# Substitutions at the interface of a nanobody with an Mth938-like protein

The starting design was a 126-residue nanobody (VHH) that had no well-defined placement on its target, an Mth938-like domain-containing protein from Pseudomonadota. All structures and binding effects described here were computed, and none was measured.

Target sequence: MGMQITQHKPDTPFVIRGYDERSVRLPERELTASFILSAEQLIEDWPPRQVTDLTLDSLAPVFERQPEVVILATGARAIFPRAQLRAEFGSRGIGLEVMAIGAACRTFNVLVSEGRRAVIAVLFP

Starting nanobody sequence: QVQLQESGGGLVQAGGSLRLSCAASGNIDDIFITGWYRQAPGKERELVASILVIGLTRYADSVKGRFTISRDNAKNTVYLQMNSLKPEDTAVYYCAAGDDGLGGSLGLSEAGVKYWGQGTQVTVSS

The two are predicted to dock like this:
């Protein structure tokens, strides 16, 4: 399954319009597979489906954004990645926040509206 | 179900300091933003300061530089440190928690408040 990349205009303060347990809605689409989103870029069909699928390779698109903070949405509740993977964020100076999908979407929208370099990565089964 | 318990209010002379506390209990995962509102006699209730779970803060212009909001995640408690108090700060201060949905605001609108504390009186004498 190949990833798809879409660019967004950086002056848009709200990129997420809705969410539920199986989807996230953006202005012109609905996402039902795992994805990575920043103020400028959407990466669709991100291969990981659960936290235990995450690897350094699967996280490379996240690290390439050079964000200040990554919000990792792990479904209905926060499920933390293994300590080795968490340490990789710290070694790069990147904050990692793990949250349920609702808190994650709200936090991402706030960070973008404040002009912060944030990435949200959403895992869907 | 979240309960918010304020403490730390009281009577203080102008120029003095007080520290308000808001301890949260119950289903605290429901809380995204915590803030302090105040209502002076004859005035509308206004947001004074707010803090997100990730530590971002916002202040009303009238209190910038004098008030500091902070959180202690281990105690599930949010604090409002109030310095250089003025008689105009006299009000009932309410702890409030909730979210503004997907609007992207650091502030907590009254419509977004899910839980209110009972309020604590702050009185600043001349």
């Amino acid at each position: 399954m190949g990833m798809q990349i879409t660019q967004h205009k950086p002056d848009t303060p709200f990129v997420i319009r809705g969410y539920d347990e199986r989807s996230v809605r953006l202005p012109e689409r609905e996402l039902t597979a795992s994805f990575i989103l920043s103020a400028e870029q959407l990466i669709e069909d991100w291969p990981p489906r659960q936290v235990t699928d995450l690897t350094l390779d699967s996280l490379a698109p996240v690290f390439e954004r050079q964000p200040e903070v990554v919000i990792l949405a792990t479904g209905a509740r926060a499920i933390f990645p293994r300590a080795q993977l968490r340490a990789e964020f710290g070694s790069r100076g990147i904050g990692l926040e793990v949250m349920a999908i609702g808190a994650a979407c709200r936090t991402f929208n706030v960070l973008v509206s404040e002009g912060r370099r944030a990435v949200i990565a959403v895992l869907f089964p | 179900q979240v309960q918010l318990q304020e403490s730390g209010g009281g009577l203080v002379q102008a120029g003095g300091s007080l520290r308000l506390s808001c301890a949260a209990s119950g289903n605290i995962d429901d809380i995204f933003i915590t803030g302090w509102y105040r209502q002076a006699p004859g005035k509308e209730r206004e947001l004074v300061a707010s803090i997100l779970v990730i530590g971002l803060t916002r202040y009303a212009d009238s209190v910038k530089g004098r008030f500091t909001i902070s959180r202690d995640n281990a105690k599930n408690t949010v604090y409002l440190q109030m310095n250089s108090l003025k008689p105009e700060d006299t009000a009932v201060y309410y702890c409030a928690a909730g979210d503004d949905g997907l609007g992207g605001s650091l502030g907590l609108s009254e419509a977004g408040v899910k839980y209110w504390g009972q309020g604590t009186q702050v009185t600043v004498s001349s």

Residues were numbered sequentially along each chain, without an antibody numbering scheme. Each variant was made from the best design available at that point, called the parent, and was compared with it.

## The binder's CDR2 and CDR3 loops

The first variant combined L52V and L56R in CDR2 with L102R and S105Y in CDR3, and it ranked lower than the parent. Two leucines had become charged arginines, a third had been shortened, and a small serine had given way to an aromatic ring. Neither design was placed reliably on the target, so no contact could account for the result.

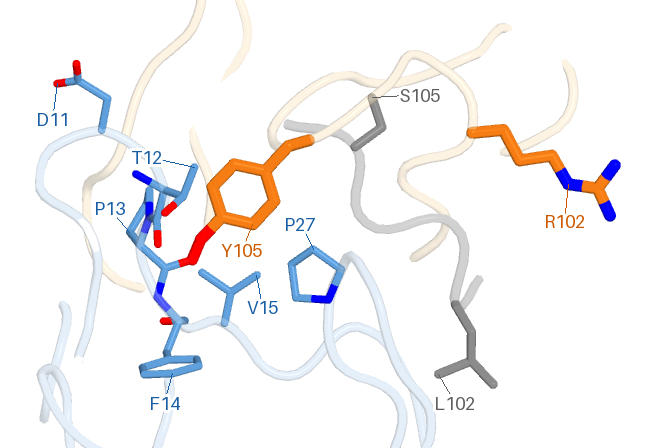
Binder substitutions L102R and S105Y near target P13, F14 and V15, with the old binder overlaid on the new pose (old side chains gray, new ones orange, target residues blue). The close-ups each come from a single predicted structure, whose polar contacts are dashed; the description keeps to bonds found in a majority of the models.

With G104T alone in CDR3, computed binding went down. The binder's position remained uncertain. Glycine allows backbone shapes that are unfavorable for a branched residue such as threonine, so the loop may have lost a useful conformation, although this was an inference from chemistry alone.

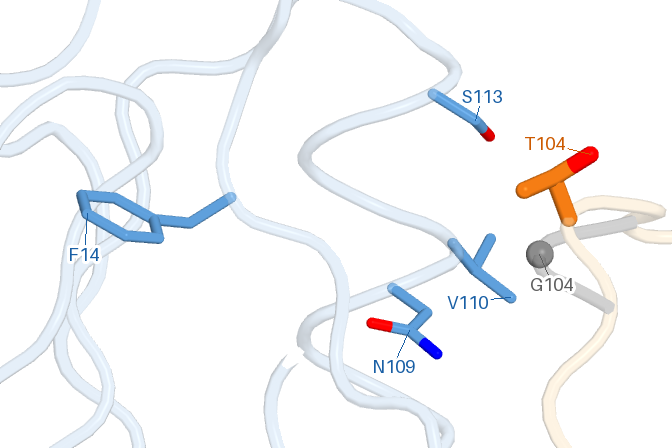
Binder substitution G104T with target F14, N109, V110 and S113.

Pairing L102D with G104M gave a predicted loss. The pair replaced a hydrophobic side chain in CDR3 with a short acidic one and added a long, flexible side chain two residues later. Without a dependable model of either complex, the result had no structural explanation, and the two effects could not be separated.

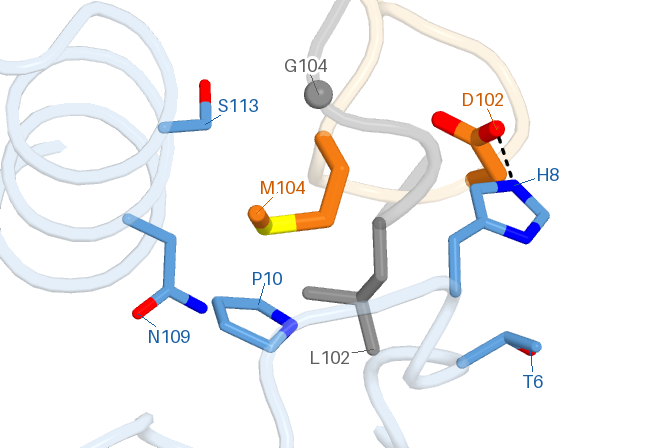
Binder substitutions L102D and G104M near target H8, P10, N109 and S113, with the old binder overlaid on the new pose.

The next variant carried I54W and L56Q in CDR2 together with D99Q and S105F in CDR3, and the modelled interaction got weaker. It had gained two large aromatic groups while giving up two aliphatic side chains and a negative charge. Aromatic rings often supply buried surface at interfaces, but this combination produced no clear binding geometry.

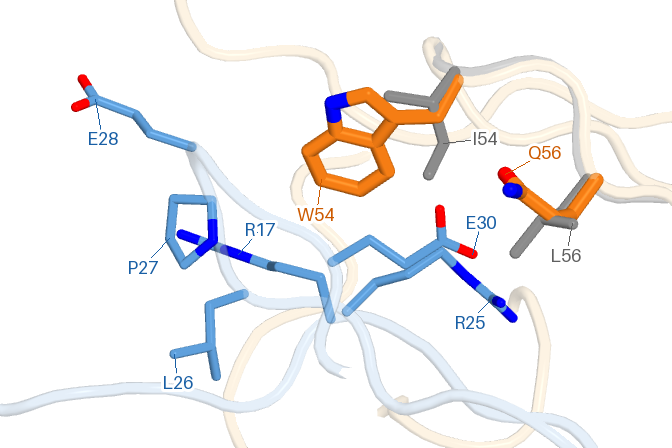
Binder substitutions I54W and L56Q near target R17, R25, P27 and E28, with the old binder overlaid on the new pose.

A variant containing L56V, G101T, G104T and L106E ranked below the parent. Two CDR3 glycines had become threonines, one leucine had been shortened and another had been replaced by an acid. G104T had already been unfavorable alone, but the part played by the other substitutions was unknown, and the complex was still poorly defined.

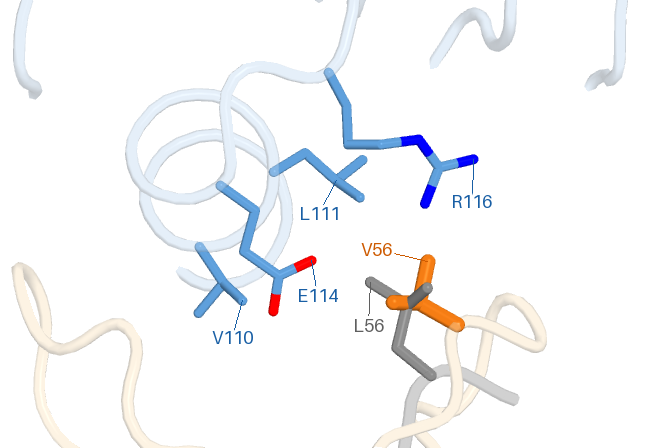
Binder substitution L56V with target V110, L111, E114 and R116.

The single substitution G104P lowered computed binding. Proline restricts the backbone and can help a loop that already holds a suitable shape, but here the binder again found no settled orientation. Together with G104T, this suggested that binder position 104 benefited from the small size or conformational freedom of glycine.

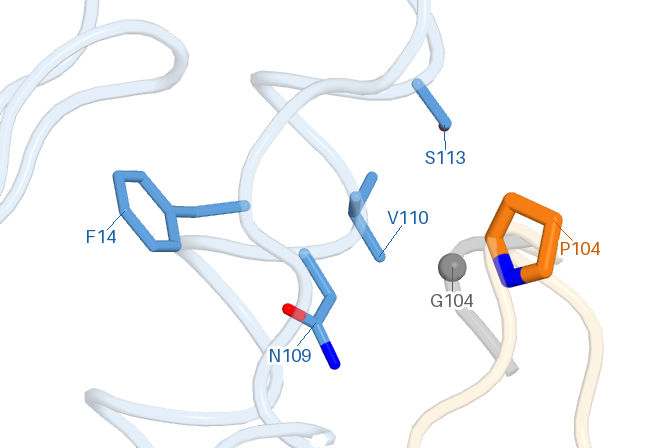
Binder substitution G104P with target F14, N109, V110 and S113.

Four CDR3 substitutions, G101F, L102F, G104H and L106N, together brought a predicted loss. They placed three rings in a short stretch of the loop and exchanged a leucine for a polar amide. The modelled complex was too uncertain to show which change mattered, and the starting design remained the parent.

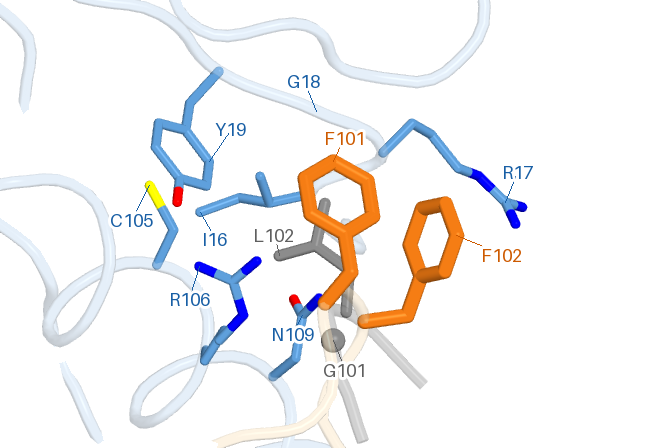
Binder substitutions L102F and G101F with target I16, R17, Y19, C105, R106 and N109.

When G103T and E110R were introduced together in CDR3, the variant ranked higher and became the parent. The binder now adopted a defined pose, yet neither its T103 nor its R110 made a consistent contact with the target. Threonine may have narrowed the range of loop shapes, or the charge reversal may have altered electrostatics around the loop. The contacts did not distinguish these possibilities, and neither substitution was tested alone.

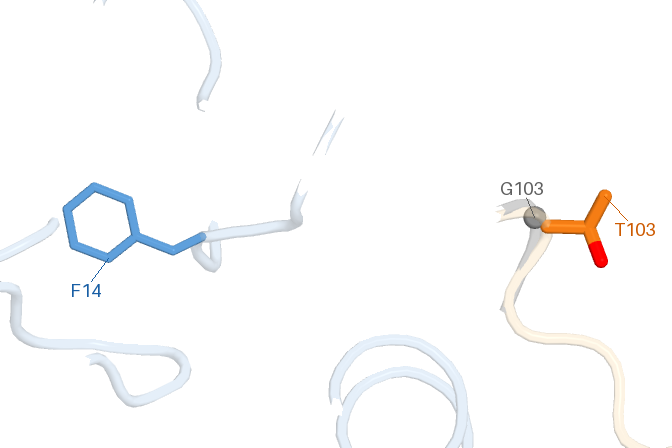
Binder substitution G103T with target F14.

## CDR2 and CDR3 around target T107 and V110

The CDR2 substitution L52I produced a large predicted gain and was carried forward. Both the old leucine and the new isoleucine rested against V110, a hydrophobic residue in a target helix. The two side chains are equal in size and differ in where they branch, so isoleucine plausibly fitted the valine better or supported the neighboring loops better. The unchanged contact partner did not by itself explain so large an effect. Valine, which branches like isoleucine but is shorter, had appeared at this position only in an unfavorable variant with three other changes.

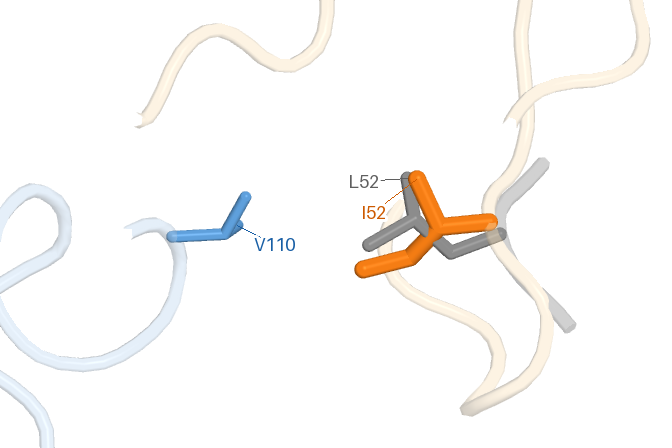
Binder substitution L52I with target V110.

Computed binding went up with D100N in CDR3, and this variant became the parent. Neither the aspartate nor the asparagine engaged the target steadily, so no direct contact explained the gain. Because the substitution removed a negative charge while nearly preserving shape, an effect on local electrostatics or on hydrogen bonding within the loop was a reasonable inference.

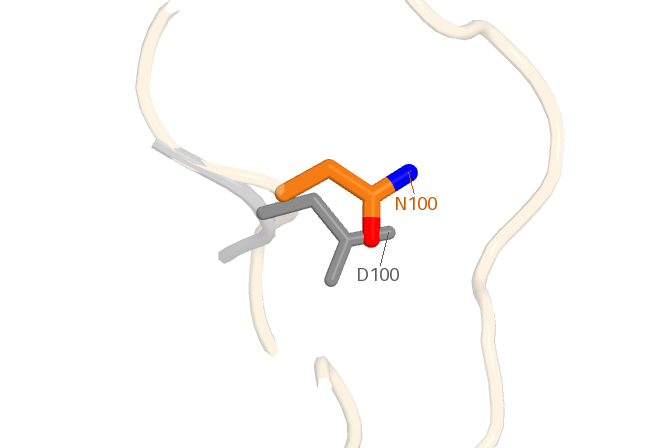
Binder substitution D100N, with no target residue near enough to be drawn.

The CDR2 substitutions V53E, T57A and R58Y were combined with G107E in CDR3, and the modelled interaction got stronger. All four were retained. Binder V53 had only grazed target T107, and E53 made a similarly marginal contact with target M99. The other three positions had no persistent target partner before or after. The set made the binder more negative, which might have suited a site containing target R17 and R106, but none of the new residues formed a salt bridge with the target. No single substitution could be credited.

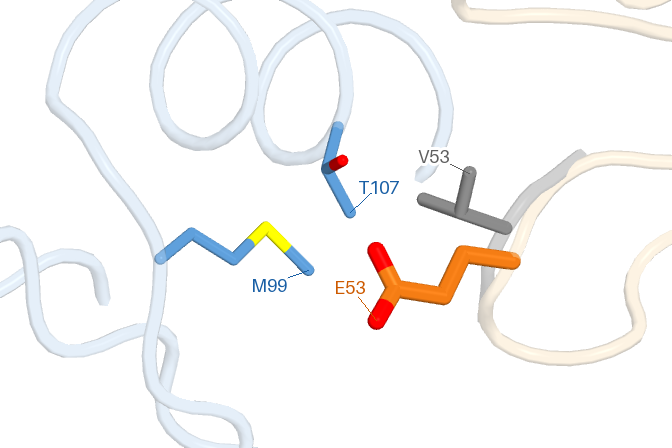
Binder substitution V53E with target M99 and T107.

## CDR3 along the target's helix and strand

Introducing G101Y with L106H made the design rank lower than the parent. Binder G101 had lightly touched target R106, whereas the tyrosine found no stable partner. Binder L106 had lain against target V110 and E114, and the histidine kept the V110 contact while forming a hydrogen bond to E114. Elsewhere in the loop, the unchanged binder L102 lost its packing against target I16 and R17. One or both substitutions had probably shifted the loop, at a cost that the new hydrogen bond did not repay.

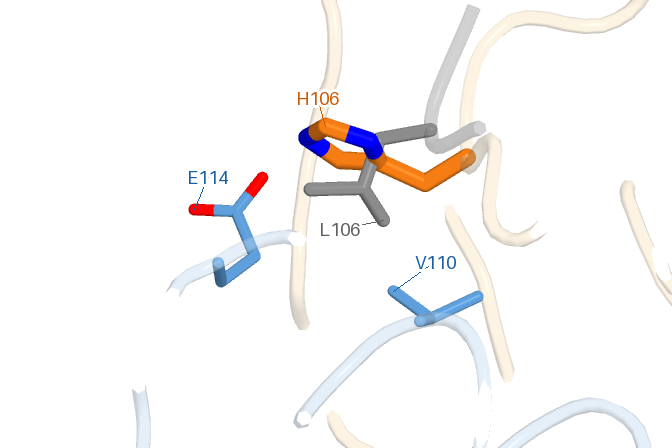
Binder substitution L106H with target V110 and E114.

The combination of D99Y, L102S, S105K and L106F caused a large predicted loss. In the parent, binder D99 formed a salt bridge with target R106. Binder L102 nestled among target I16, R17, G18, Y19, C105 and R106 and made a backbone hydrogen bond to N109. Binder S105 only brushed target V110, while binder L106 covered V110 and E114.

The variant could no longer be placed on the target with confidence. Tyrosine lacked the charge needed for the salt bridge, and serine was too small and polar to reproduce the packing of leucine. Both were plausible causes, although the added lysine and the bulkier phenylalanine could also have contributed.

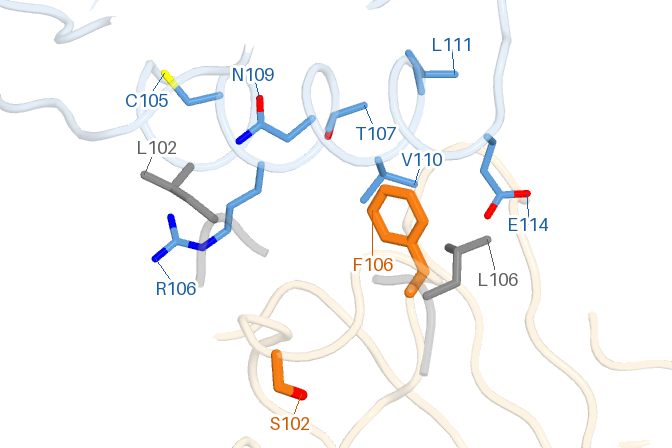
Binder substitutions L102S and L106F near target C105, R106, N109, V110 and E114, with the variant overlaid on the parent's pose.

With G104Y as the only substitution, the modelled interaction became much weaker. The glycine had made glancing contacts with target N109, V110 and S113. The tyrosine packed against target K9, P10, V15, N109 and S113, and the residue made a backbone hydrogen bond to S113. At the same time, binder I52 lost its packing against target V110, and binder L102 lost its backbone hydrogen bond to N109. Accommodating the ring appeared to have displaced more valuable interactions, so a residue with more contacts of its own left the whole interface worse off in the prediction.

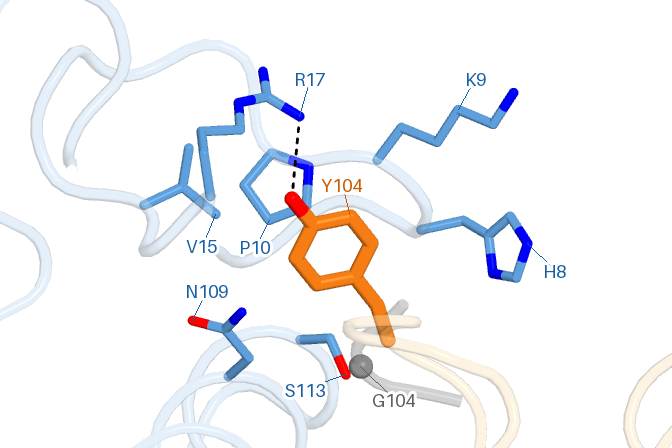
Binder substitution G104Y with target K9, P10, V15, N109 and S113.

Computed binding went down when G101P was tested alone. The faint contact between binder G101 and target R106 disappeared, and the proline made no lasting contact in its place. The neighboring binder N100 gained a backbone hydrogen bond to R106, so the contacts did not clearly explain the loss. Proline may have forced a less favorable loop shape, consistent with the lower ranking of every variant that replaced this glycine.

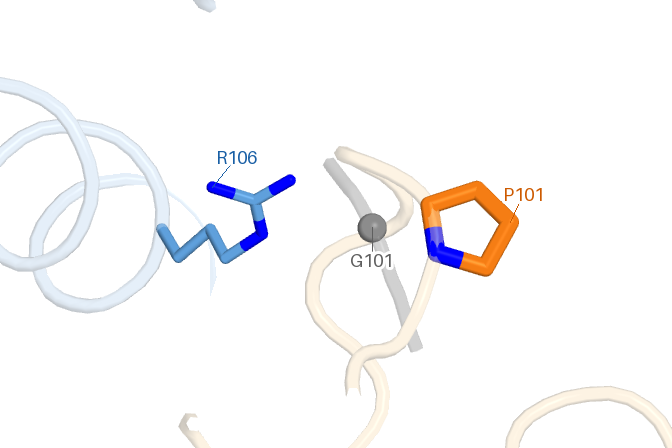
Binder substitution G101P with target R106.

## Position 58 of CDR2

The substitution Y58H left computed binding about the same, and the parent was kept. Neither ring was in regular contact with the target. The position therefore seemed to tolerate a smaller, more polar aromatic side chain, as might be expected of a residue outside the contact surface.

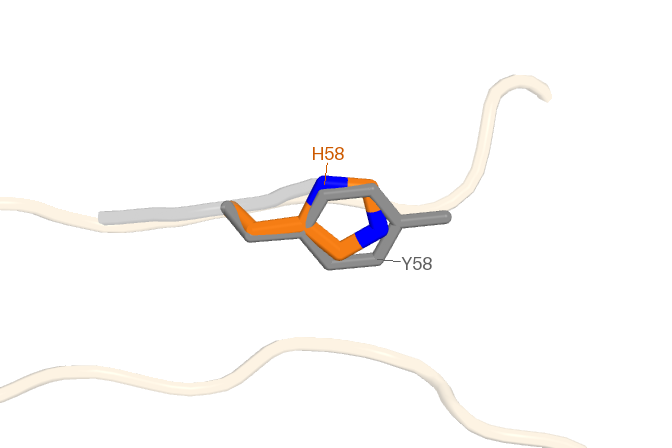
Binder substitution Y58H, with no target residue near enough to be drawn.

## The whole interface

The best design overall carried L52I, V53E, T57A and R58Y in CDR2, and D100N, G103T, G107E and E110R in CDR3. It ranked far higher than the starting design, and its interface was predicted with confidence.

Final nanobody sequence: QVQLQESGGGLVQAGGSLRLSCAASGNIDDIFITGWYRQAPGKERELVASIIEIGLAYYADSVKGRFTISRDNAKNTVYLQMNSLKPEDTAVYYCAAGDNGLTGSLELSRAGVKYWGQGTQVTVSS

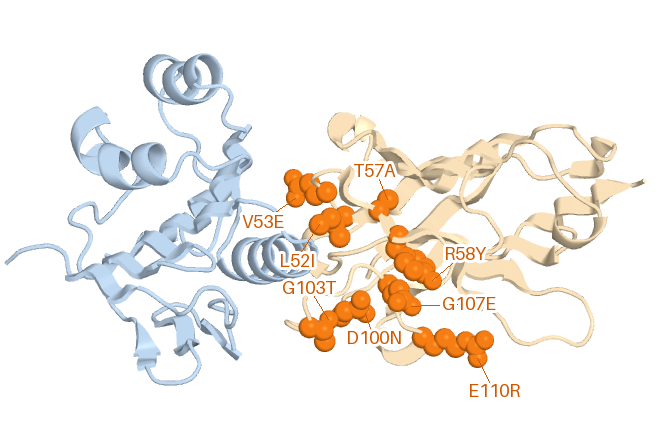
The complete final complex, with the target in pale blue, the binder in pale orange and the side chains that differ from the starting design as orange spheres.

The predictions favored a binder that covered the target's helical surface around T107, V110 and L111 with hydrophobic side chains. Binder F32 in CDR1 lay against target R106, T107 and V110. In CDR2, I52 met target V110, I54 met E97, T107 and L111, and L56 met L111. From CDR3, L106 packed against target V110 and E114. The clearest preference among these was for isoleucine over leucine at binder position 52. F32 was never varied, and I54, L56 and L106 were replaced only in combinations, all of which ranked lower.

CDR3 supplied two further apparent anchors. Binder L102 bridged the target's strand at R17 to Y19 and its helix at C105 and R106, with a backbone hydrogen bond to N109, and binder D99 paired with target R106. The models supported keeping a leucine and an acidic residue, respectively, at these positions, although neither was changed in isolation. They also favored glycine at binder positions 101 and 104, where even single replacements gave predicted losses.

The changes to avoid, on this evidence, were bulky or rigid residues at those glycines, polar replacements for the contacting leucines, and new contacts made at the expense of existing ones. Apart from L52I, the retained substitutions lay at positions with little or no target contact. The predictions thus favored preserving the hydrophobic contacts and the salt bridge, refining their fit conservatively, and adjusting charge and loop composition around them.